The target was a CopY family transcriptional regulator from Actinomycetes.

Target sequence: MHAGEHEEGRRRHGELEGQVLMVLWAADRPLTGAEVHEGLGAPELSYKTVLTVLTRLLGKGRVAREKVGRAFVFRPVPDGSADAAERMARVLARGADRAAVLQGFVDAIGPADEAMLRALLEGRPGRRP

Starting minibinder sequence: MSEEVREALAGARFNREMAEPYLSPELERRLDILERAAREGDERLFREQAKLIAREVLEKARQ

Structure prediction before any mutation:
Amino acid sequence: MHAGEHEEGRRRHGELEGQVLMVLWAADRPLTGAEVHEGLGAPELSYKTVLTVLTRLLGKGRVAREKVGRAFVFRPVPDGSADAAERMARVLARGADRAAVLQGFVDAIGPADEAMLRALLEGRPGRRP
Amino acid sequence: MSEEVREALAGARFNREMAEPYLSPELERRLDILERAAREGDERLFREQAKLIAREVLEKARQ
């Protein structure tokens, strides 16, 4: 955590990303890209730019997209879930013995979480060929 | 802690982070109310304060 002490040399390339997230958190429902654009209140901003930012946020796991009718809507991802999932993936990826790490994880979780994990894995159609 | 409260608290933390460059006594008070609304599950109050916070932060960031 940096408290804004002239760490300003750090790029603020995500300022618009943060603004998009604020619009999404203030909404009482998931929003389309057009609604996000409108909520930003920045007439100089093109719709295309907003979609680009939303796509980047999707790739970072900071927003979720779903289809409602013919439109996509976006909602913010709670900071604990996406961040935790990313951390878990990184821990696993850097380990030399992934099987041992996964076994230890499964051994450490409780029966309810194990059942939930099993259901999630079975419910995903093997993105894996 | 319930899933809904956890999610709302995450939103409140995000709002505080985004508001940090623009803090004022009024903004700080709104952020405190937002966190309390999240903790109590008061969705209407949360939404009201989140909109006011967003309006102020977005306006100041544009200027």

All structures and binding outcomes here came from prediction, not from measurement.

The first design changed lysine 51 to arginine in helix 3 of the binder, where the lysine rested against target Ala26. Modeled against the target, the variant showed essentially no change in affinity. The arginine kept that contact and added a hydrogen bond to the Ala26 backbone and a salt bridge with target Asp28. Binder Arg6, however, came close to target Arg87, and their repulsion may have offset any benefit. The starting design remained the incumbent, the best design so far.

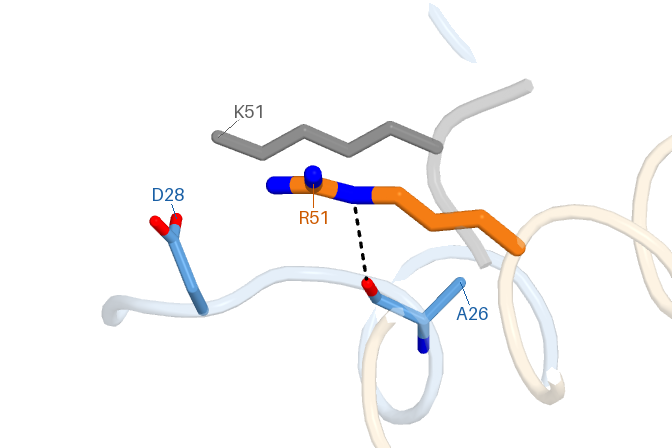
Lysine 51 to arginine beside target Ala26 and Asp28, with the old side chain in gray, the new one in orange and target residues in blue. Here and below, any dashes link polar atoms that lie close in one sampled model; the text goes by what most predictions agree on, which may be fewer bonds.

Next came methionine 18 to glutamine in helix 1, where the methionine lay across target Gly18 and Met22. With this substitution introduced, binding was predicted to weaken greatly. The variant could not be placed reliably on the target. Glutamine is similar in length, so the likely problem was its polar amide, which is costly to bury against a nonpolar surface.

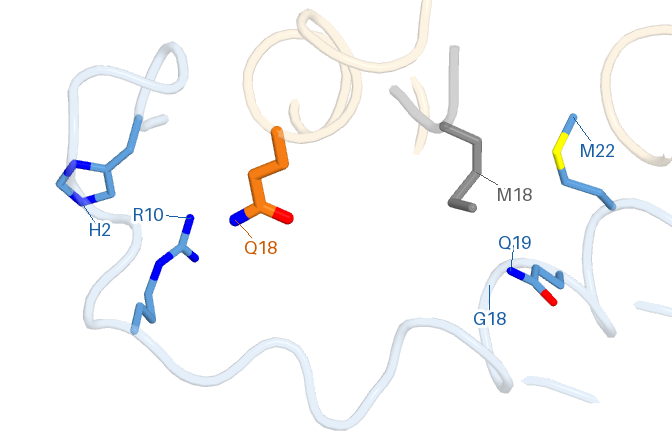
Methionine 18 to glutamine, overlaid on the earlier pose near target Gly18, Gln19 and Met22.

Leucine 58 to alanine shortened a helix 3 side chain that touched target Gln19. Modeling suggested that the binder lost much of its affinity. No dependable binding arrangement emerged, perhaps because a lone methyl group could not reach far enough to support this end of the helix.

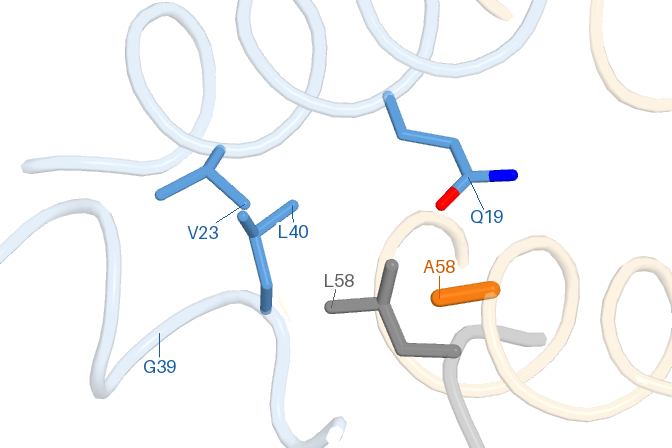
Leucine 58 to alanine, with target Gln19, Val23, Gly39 and Leu40.

Isoleucine 53 to methionine altered a helix 3 residue that only grazed target Met22. Bearing this substitution, the binder was expected to bind far less strongly, and its position on the target became uncertain. So faint a contact did not explain the loss, although the branched isoleucine may have helped hold the binder's own helices together.

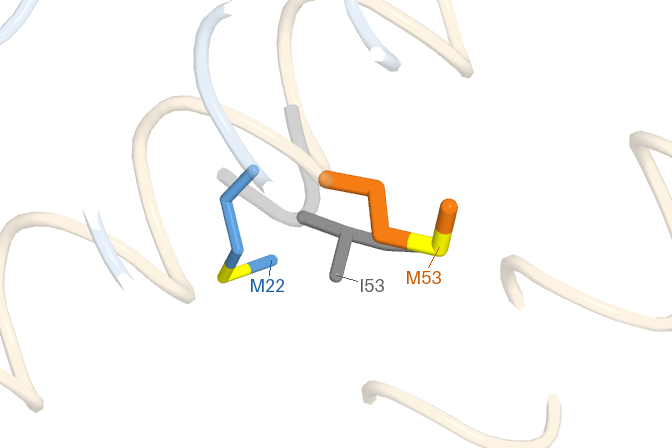
Isoleucine 53 to methionine, superimposed on the earlier pose beside target Met22.

Asparagine 15 to methionine replaced a helix 1 residue that lightly brushed target Met22 and Trp25. By the model's reckoning, this variant was a far stronger binder than the incumbent. The methionine settled against target Met22, suggesting that a long, flexible, nonpolar chain suited this hydrophobic patch better than a short amide. This design became the incumbent, and binder Met15 was carried forward.

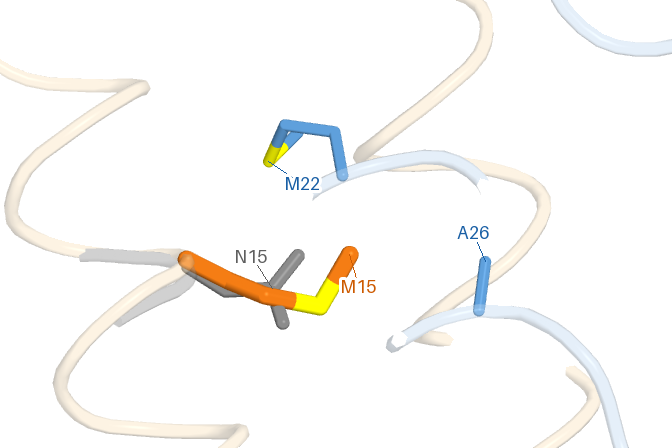
Asparagine 15 to methionine near target Met22 and Ala26, with the old binder overlaid on the new pose.

Alanine 50 to tryptophan enlarged a helix 3 residue that sat against target Ala26. The computed result was a large loss in affinity relative to the incumbent. The tryptophan contacted target Met22, Trp25 and Ala26 and made a hydrogen bond to the Met22 backbone, while binder Leu58 also reached Met22. These added contacts did not account for the outcome; possibly the bulky ring strained a closely fitted part of the interface.

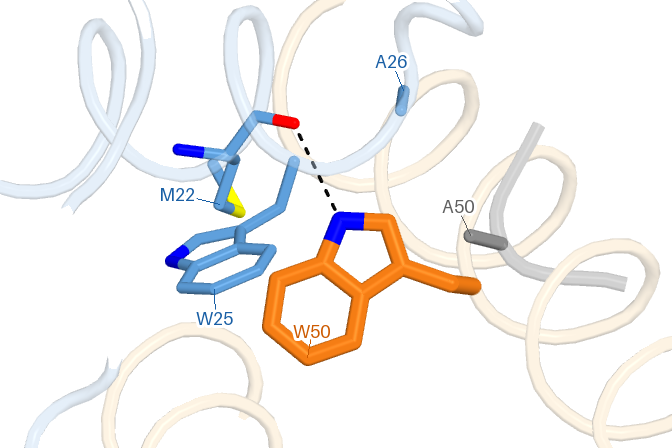
Alanine 50 to tryptophan, with target Met22, Trp25 and Ala26.

Glycine 11 to tyrosine put an aromatic ring on helix 1, where the glycine had made only glancing contact with target Trp25. Once it was introduced, predicted binding fell sharply. The model found no convincing placement for the binder. A plausible reading was that glycine, having no side chain, left room for the target's tryptophan.

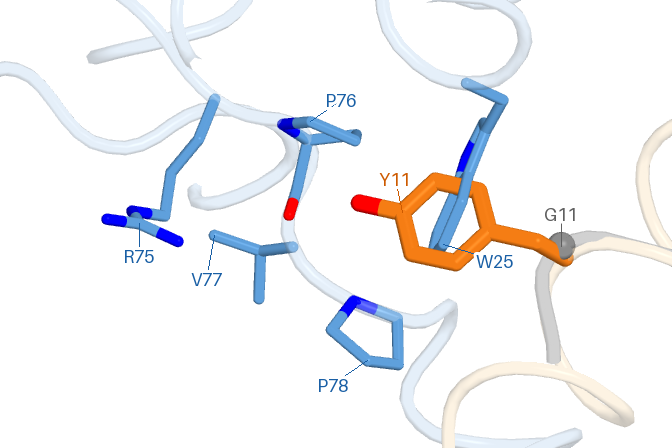
Glycine 11 to tyrosine, overlaid on the earlier pose near target Trp25, Pro76, Val77 and Pro78.

Aspartate 32 to glutamate lengthened a helix 2 residue that had no lasting contact with the target. Modeling suggested that the binder retained about the same affinity. The glutamate likewise found no steady partner, as seemed reasonable for a conservative change outside the interface. Elsewhere, binder Arg62 lost its contact with target Ala42. The incumbent was kept.

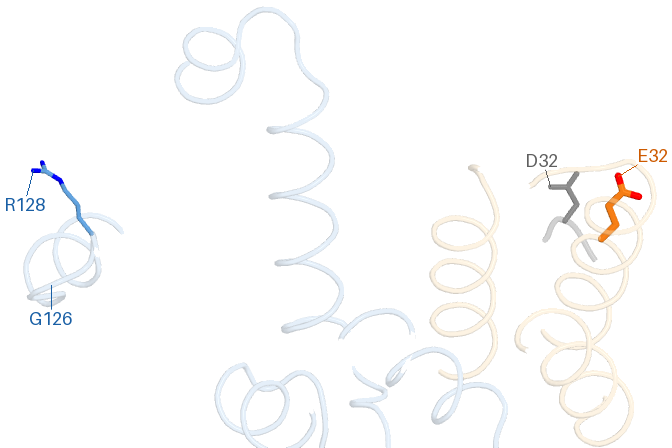
Aspartate 32 to glutamate, with target Gly126 and Arg128.

Alanine 61 to isoleucine added bulk near the end of helix 3, where the alanine just reached target Gln19. With this substitution, the binder was predicted to bind much less strongly. The isoleucine pressed against Gln19 and the binder shifted. Its Glu7 gained a salt bridge with target Arg87, and its Met15 and Phe46 met target Trp25, but its Phe14, Ala50 and Leu58 lost contact with target Trp25, Ala26 and Gln19, respectively. The larger residue probably levered the binder out of a better fit.

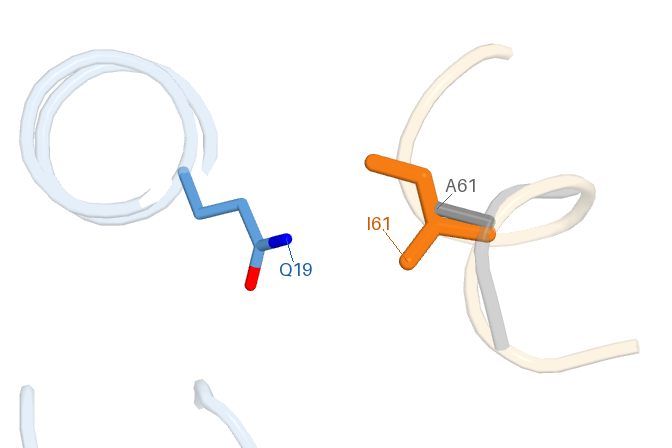
Alanine 61 to isoleucine beside target Gln19, with the old binder superimposed on the new pose.

Phenylalanine 14 to valine removed a helix 1 ring that spanned target Gly18, Leu21, Met22 and Trp25. In the model's estimation, the variant was a stronger binder than the incumbent. Valine kept only the contacts with Leu21 and Trp25, but binder Ala10 now touched target Trp25, and binder Met15 extended to target Trp25 and Ala26. The smaller hydrophobic residue apparently let its neighbors seat more closely. This design, carrying Val14 and Met15, became the incumbent.

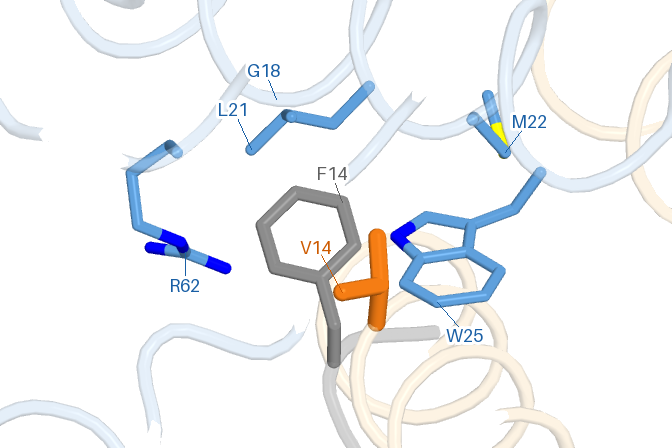
Phenylalanine 14 to valine, with target Gly18, Leu21, Met22 and Trp25.

Lysine 51 to arginine was then tried on the new incumbent, whose helix 3 lysine still leaned on target Ala26. Modeled against the target, the variant showed little change in affinity and was not adopted. This time the arginine merely skimmed target Ala26 and Asp28, and binder Arg62 lost its packing against target Gly41. In both backgrounds, either long, positively charged side chain seemed adequate.

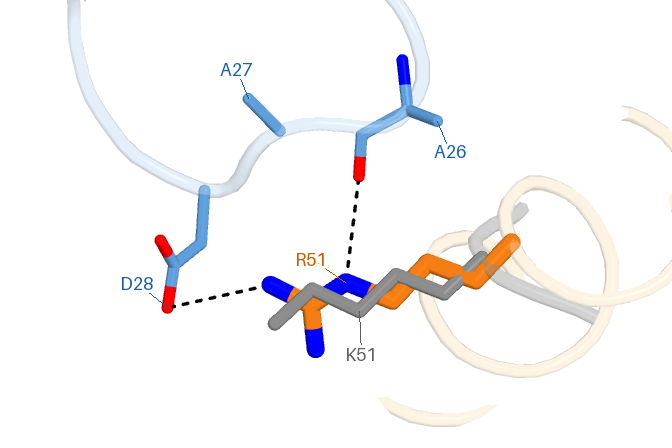
Lysine 51 to arginine, with target Ala26, Ala27 and Asp28.

Leucine 58 to glutamine changed a helix 3 residue that by now nestled among target Gln19, Met22 and Leu40. With glutamine in place, binding was expected to weaken. The amide formed a hydrogen bond to the backbone of target Gly39, but the leucine's contacts disappeared. Binder Met18 also left target Gln19, and binder Arg62 lost its hydrogen bond to target Leu40 and its packing against Gly41. Together with the alanine result, this suggested a need for nonpolar bulk that a hydrogen bond could not replace.

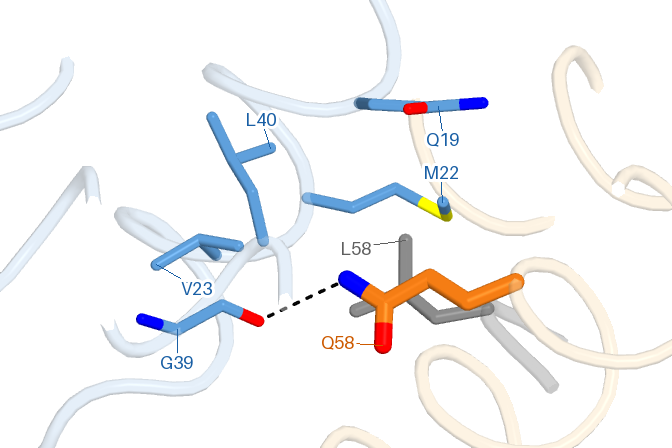
Leucine 58 to glutamine, with target Gln19, Met22, Gly39 and Leu40.

Methionine 15 to asparagine restored the starting residue in helix 1, where the methionine covered target Met22, Trp25 and Ala26. Modeling indicated that the binder lost a great deal of affinity. The asparagine hardly reached Met22 and Trp25, while binder Arg47 lost its packing against target Ala27 and binder Leu58 parted from target Met22. The methionine thus appeared important whether phenylalanine or valine stood next to it.

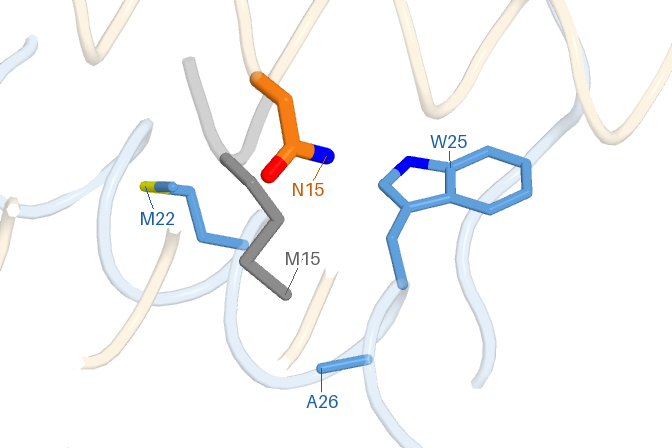
Methionine 15 to asparagine, with target Met22, Trp25 and Ala26.

Glutamate 7 to tryptophan replaced a helix 1 residue lying against target Trp25 and Pro78. Bearing this substitution, the binder had roughly unchanged predicted strength. The ring kept those contacts and added target Pro76, while binder Met1 and Arg13 met target Arg90 and Ala82, respectively. Binder Arg47, though, lost its hydrogen bond and packing with target Ala27, so gains and losses may have canceled. The incumbent stood.

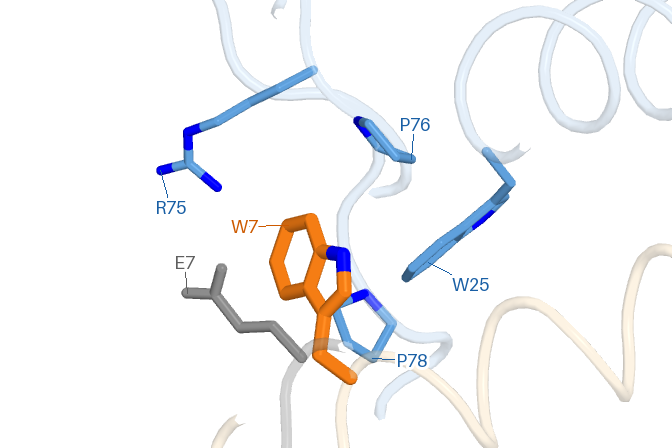
Glutamate 7 to tryptophan, with target Trp25, Arg75, Pro76 and Pro78.

Methionine 15 to alanine trimmed the helix 1 side chain that lay over target Met22, Trp25 and Ala26. By the model's reckoning, the variant was a far weaker binder than the incumbent, and no trustworthy complex was obtained. Alanine is nonpolar and favors helices, so those properties alone seemed insufficient. Like asparagine, it probably lacked the reach to cover the patch.

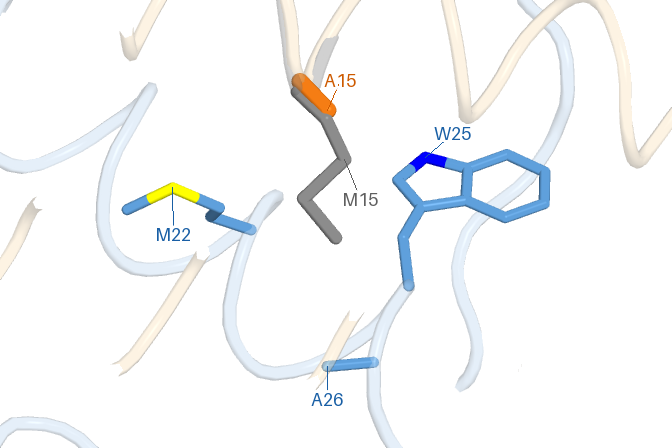
Methionine 15 to alanine, overlaid on the earlier pose near target Met22, Trp25 and Ala26.

Alanine 54 to methionine extended a helix 3 residue that touched target Met22. Assessed against the target, the variant showed no real change in computed affinity and was not carried forward. The methionine contacted target Met22 and Val23, while binder Arg62 lost its packing against target Gly41. There was apparently room for a flexible chain here, but little to gain from it.

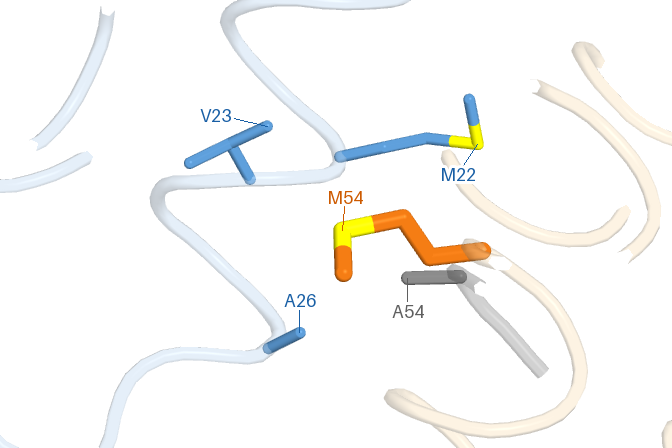
Alanine 54 to methionine, with target Met22, Val23 and Ala26.

Arginine 13 to glutamine neutralized a helix 1 residue that formed a salt bridge with target Asp83. When this was introduced, predicted binding weakened. The glutamine made no persistent contact with the target, and binder Arg47 lost its hydrogen bond and packing with target Ala27. The charge pair probably contributed something that a shorter, neutral side chain could not supply.

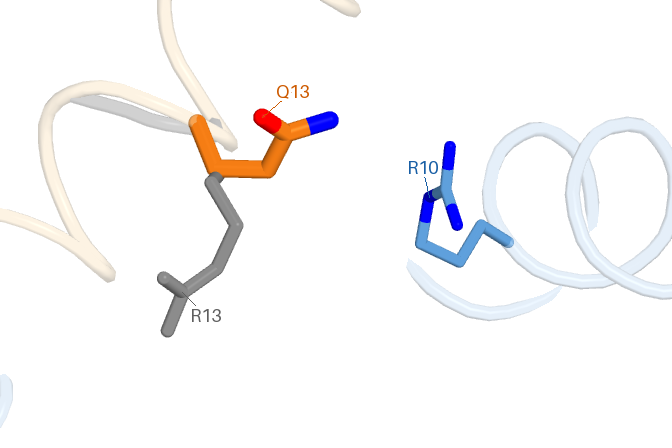
Arginine 13 to glutamine near target Arg10, with the old binder overlaid on the new pose.

Arginine 62 to histidine altered the end of helix 3, where the binder's arginine made hydrogen bonds to the backbone of target Leu40 and Gly41 and lay along Gly41 and Ala42. Modeling suggested that the binder largely retained its affinity. Histidine preserved the Leu40 hydrogen bond and the Ala42 contact, which may have been enough at this loop. The incumbent was unchanged.

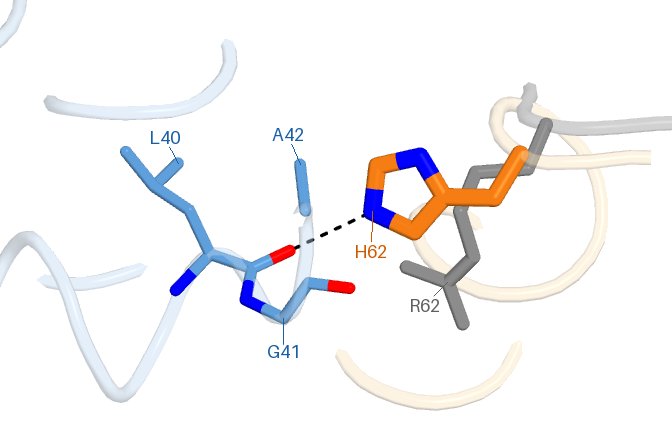
Binder arginine 62 to histidine, with target Leu40, Gly41 and Ala42.

Alanine 50 to valine placed a branched side chain on helix 3, where the alanine met target Ala26. Carrying this substitution, the binder was predicted to bind far less strongly. Valine touched target Trp25 and Ala26, but the binder moved, drawing its Ala10 away from target Trp25 and Pro78 and its Val14 away from target Leu21. As with tryptophan, the likely cause was too little room for a residue larger than alanine.

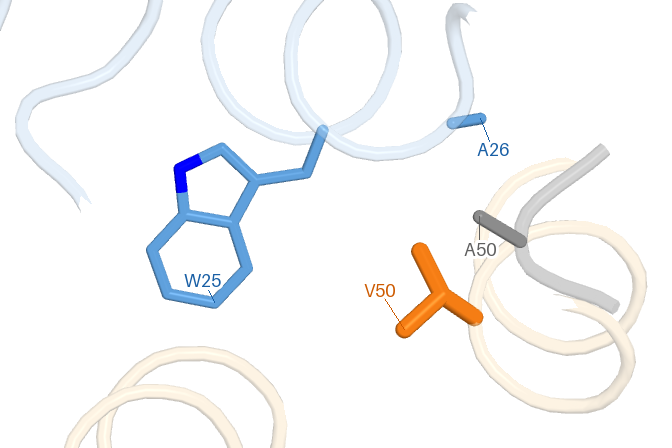
Alanine 50 to valine, with target Trp25 and Ala26.

The best design overall combined asparagine 15 to methionine with phenylalanine 14 to valine. It was predicted to bind far better than the starting design, and its interface was modeled with confidence.

Final sequence: MSEEVREALAGARVMREMAEPYLSPELERRLDILERAAREGDERLFREQAKLIAREVLEKARQ

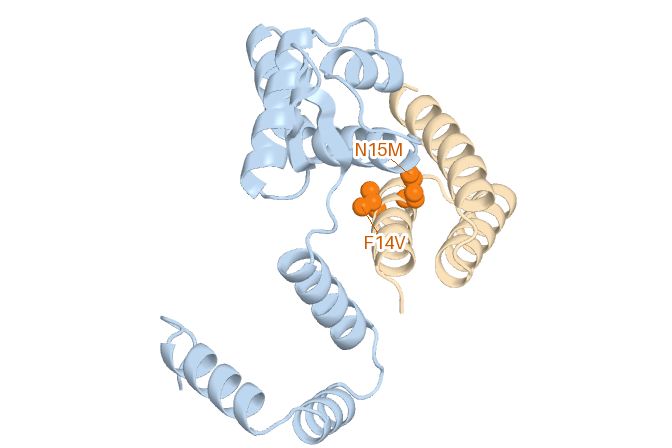
The whole final complex, with the target in pale blue, the binder in pale orange and the side chains that differ from the start as orange spheres.

Taken together, the predictions favored a binder that used helices 1 and 3 to cover the target's hydrophobic patch around Met22, Trp25 and Ala26. They preferred long nonpolar side chains at binder positions 15 and 18, where methionine served, along with leucine at 58 and isoleucine over methionine at 53. Nearby they favored compact residues: valine over phenylalanine at 14, glycine at 11 and alanine at 50 and 61.

Around this center, the predictions favored arginine at binder position 13, paired with target Asp83. Binder Arg47 made hydrogen bonds to the backbone of target Trp25 and Ala27, but like binder Ala10 and Val57 it was never varied, so its importance remained untested. Binder positions 7, 32, 51, 54 and 62 tolerated the substitutions tried. The changes to avoid, by these predictions, were polar replacements at 15, 18 and 58, truncation at 15 or 58, loss of the charge at 13, and extra bulk at 11, 50 or 61, even where that bulk made new contacts.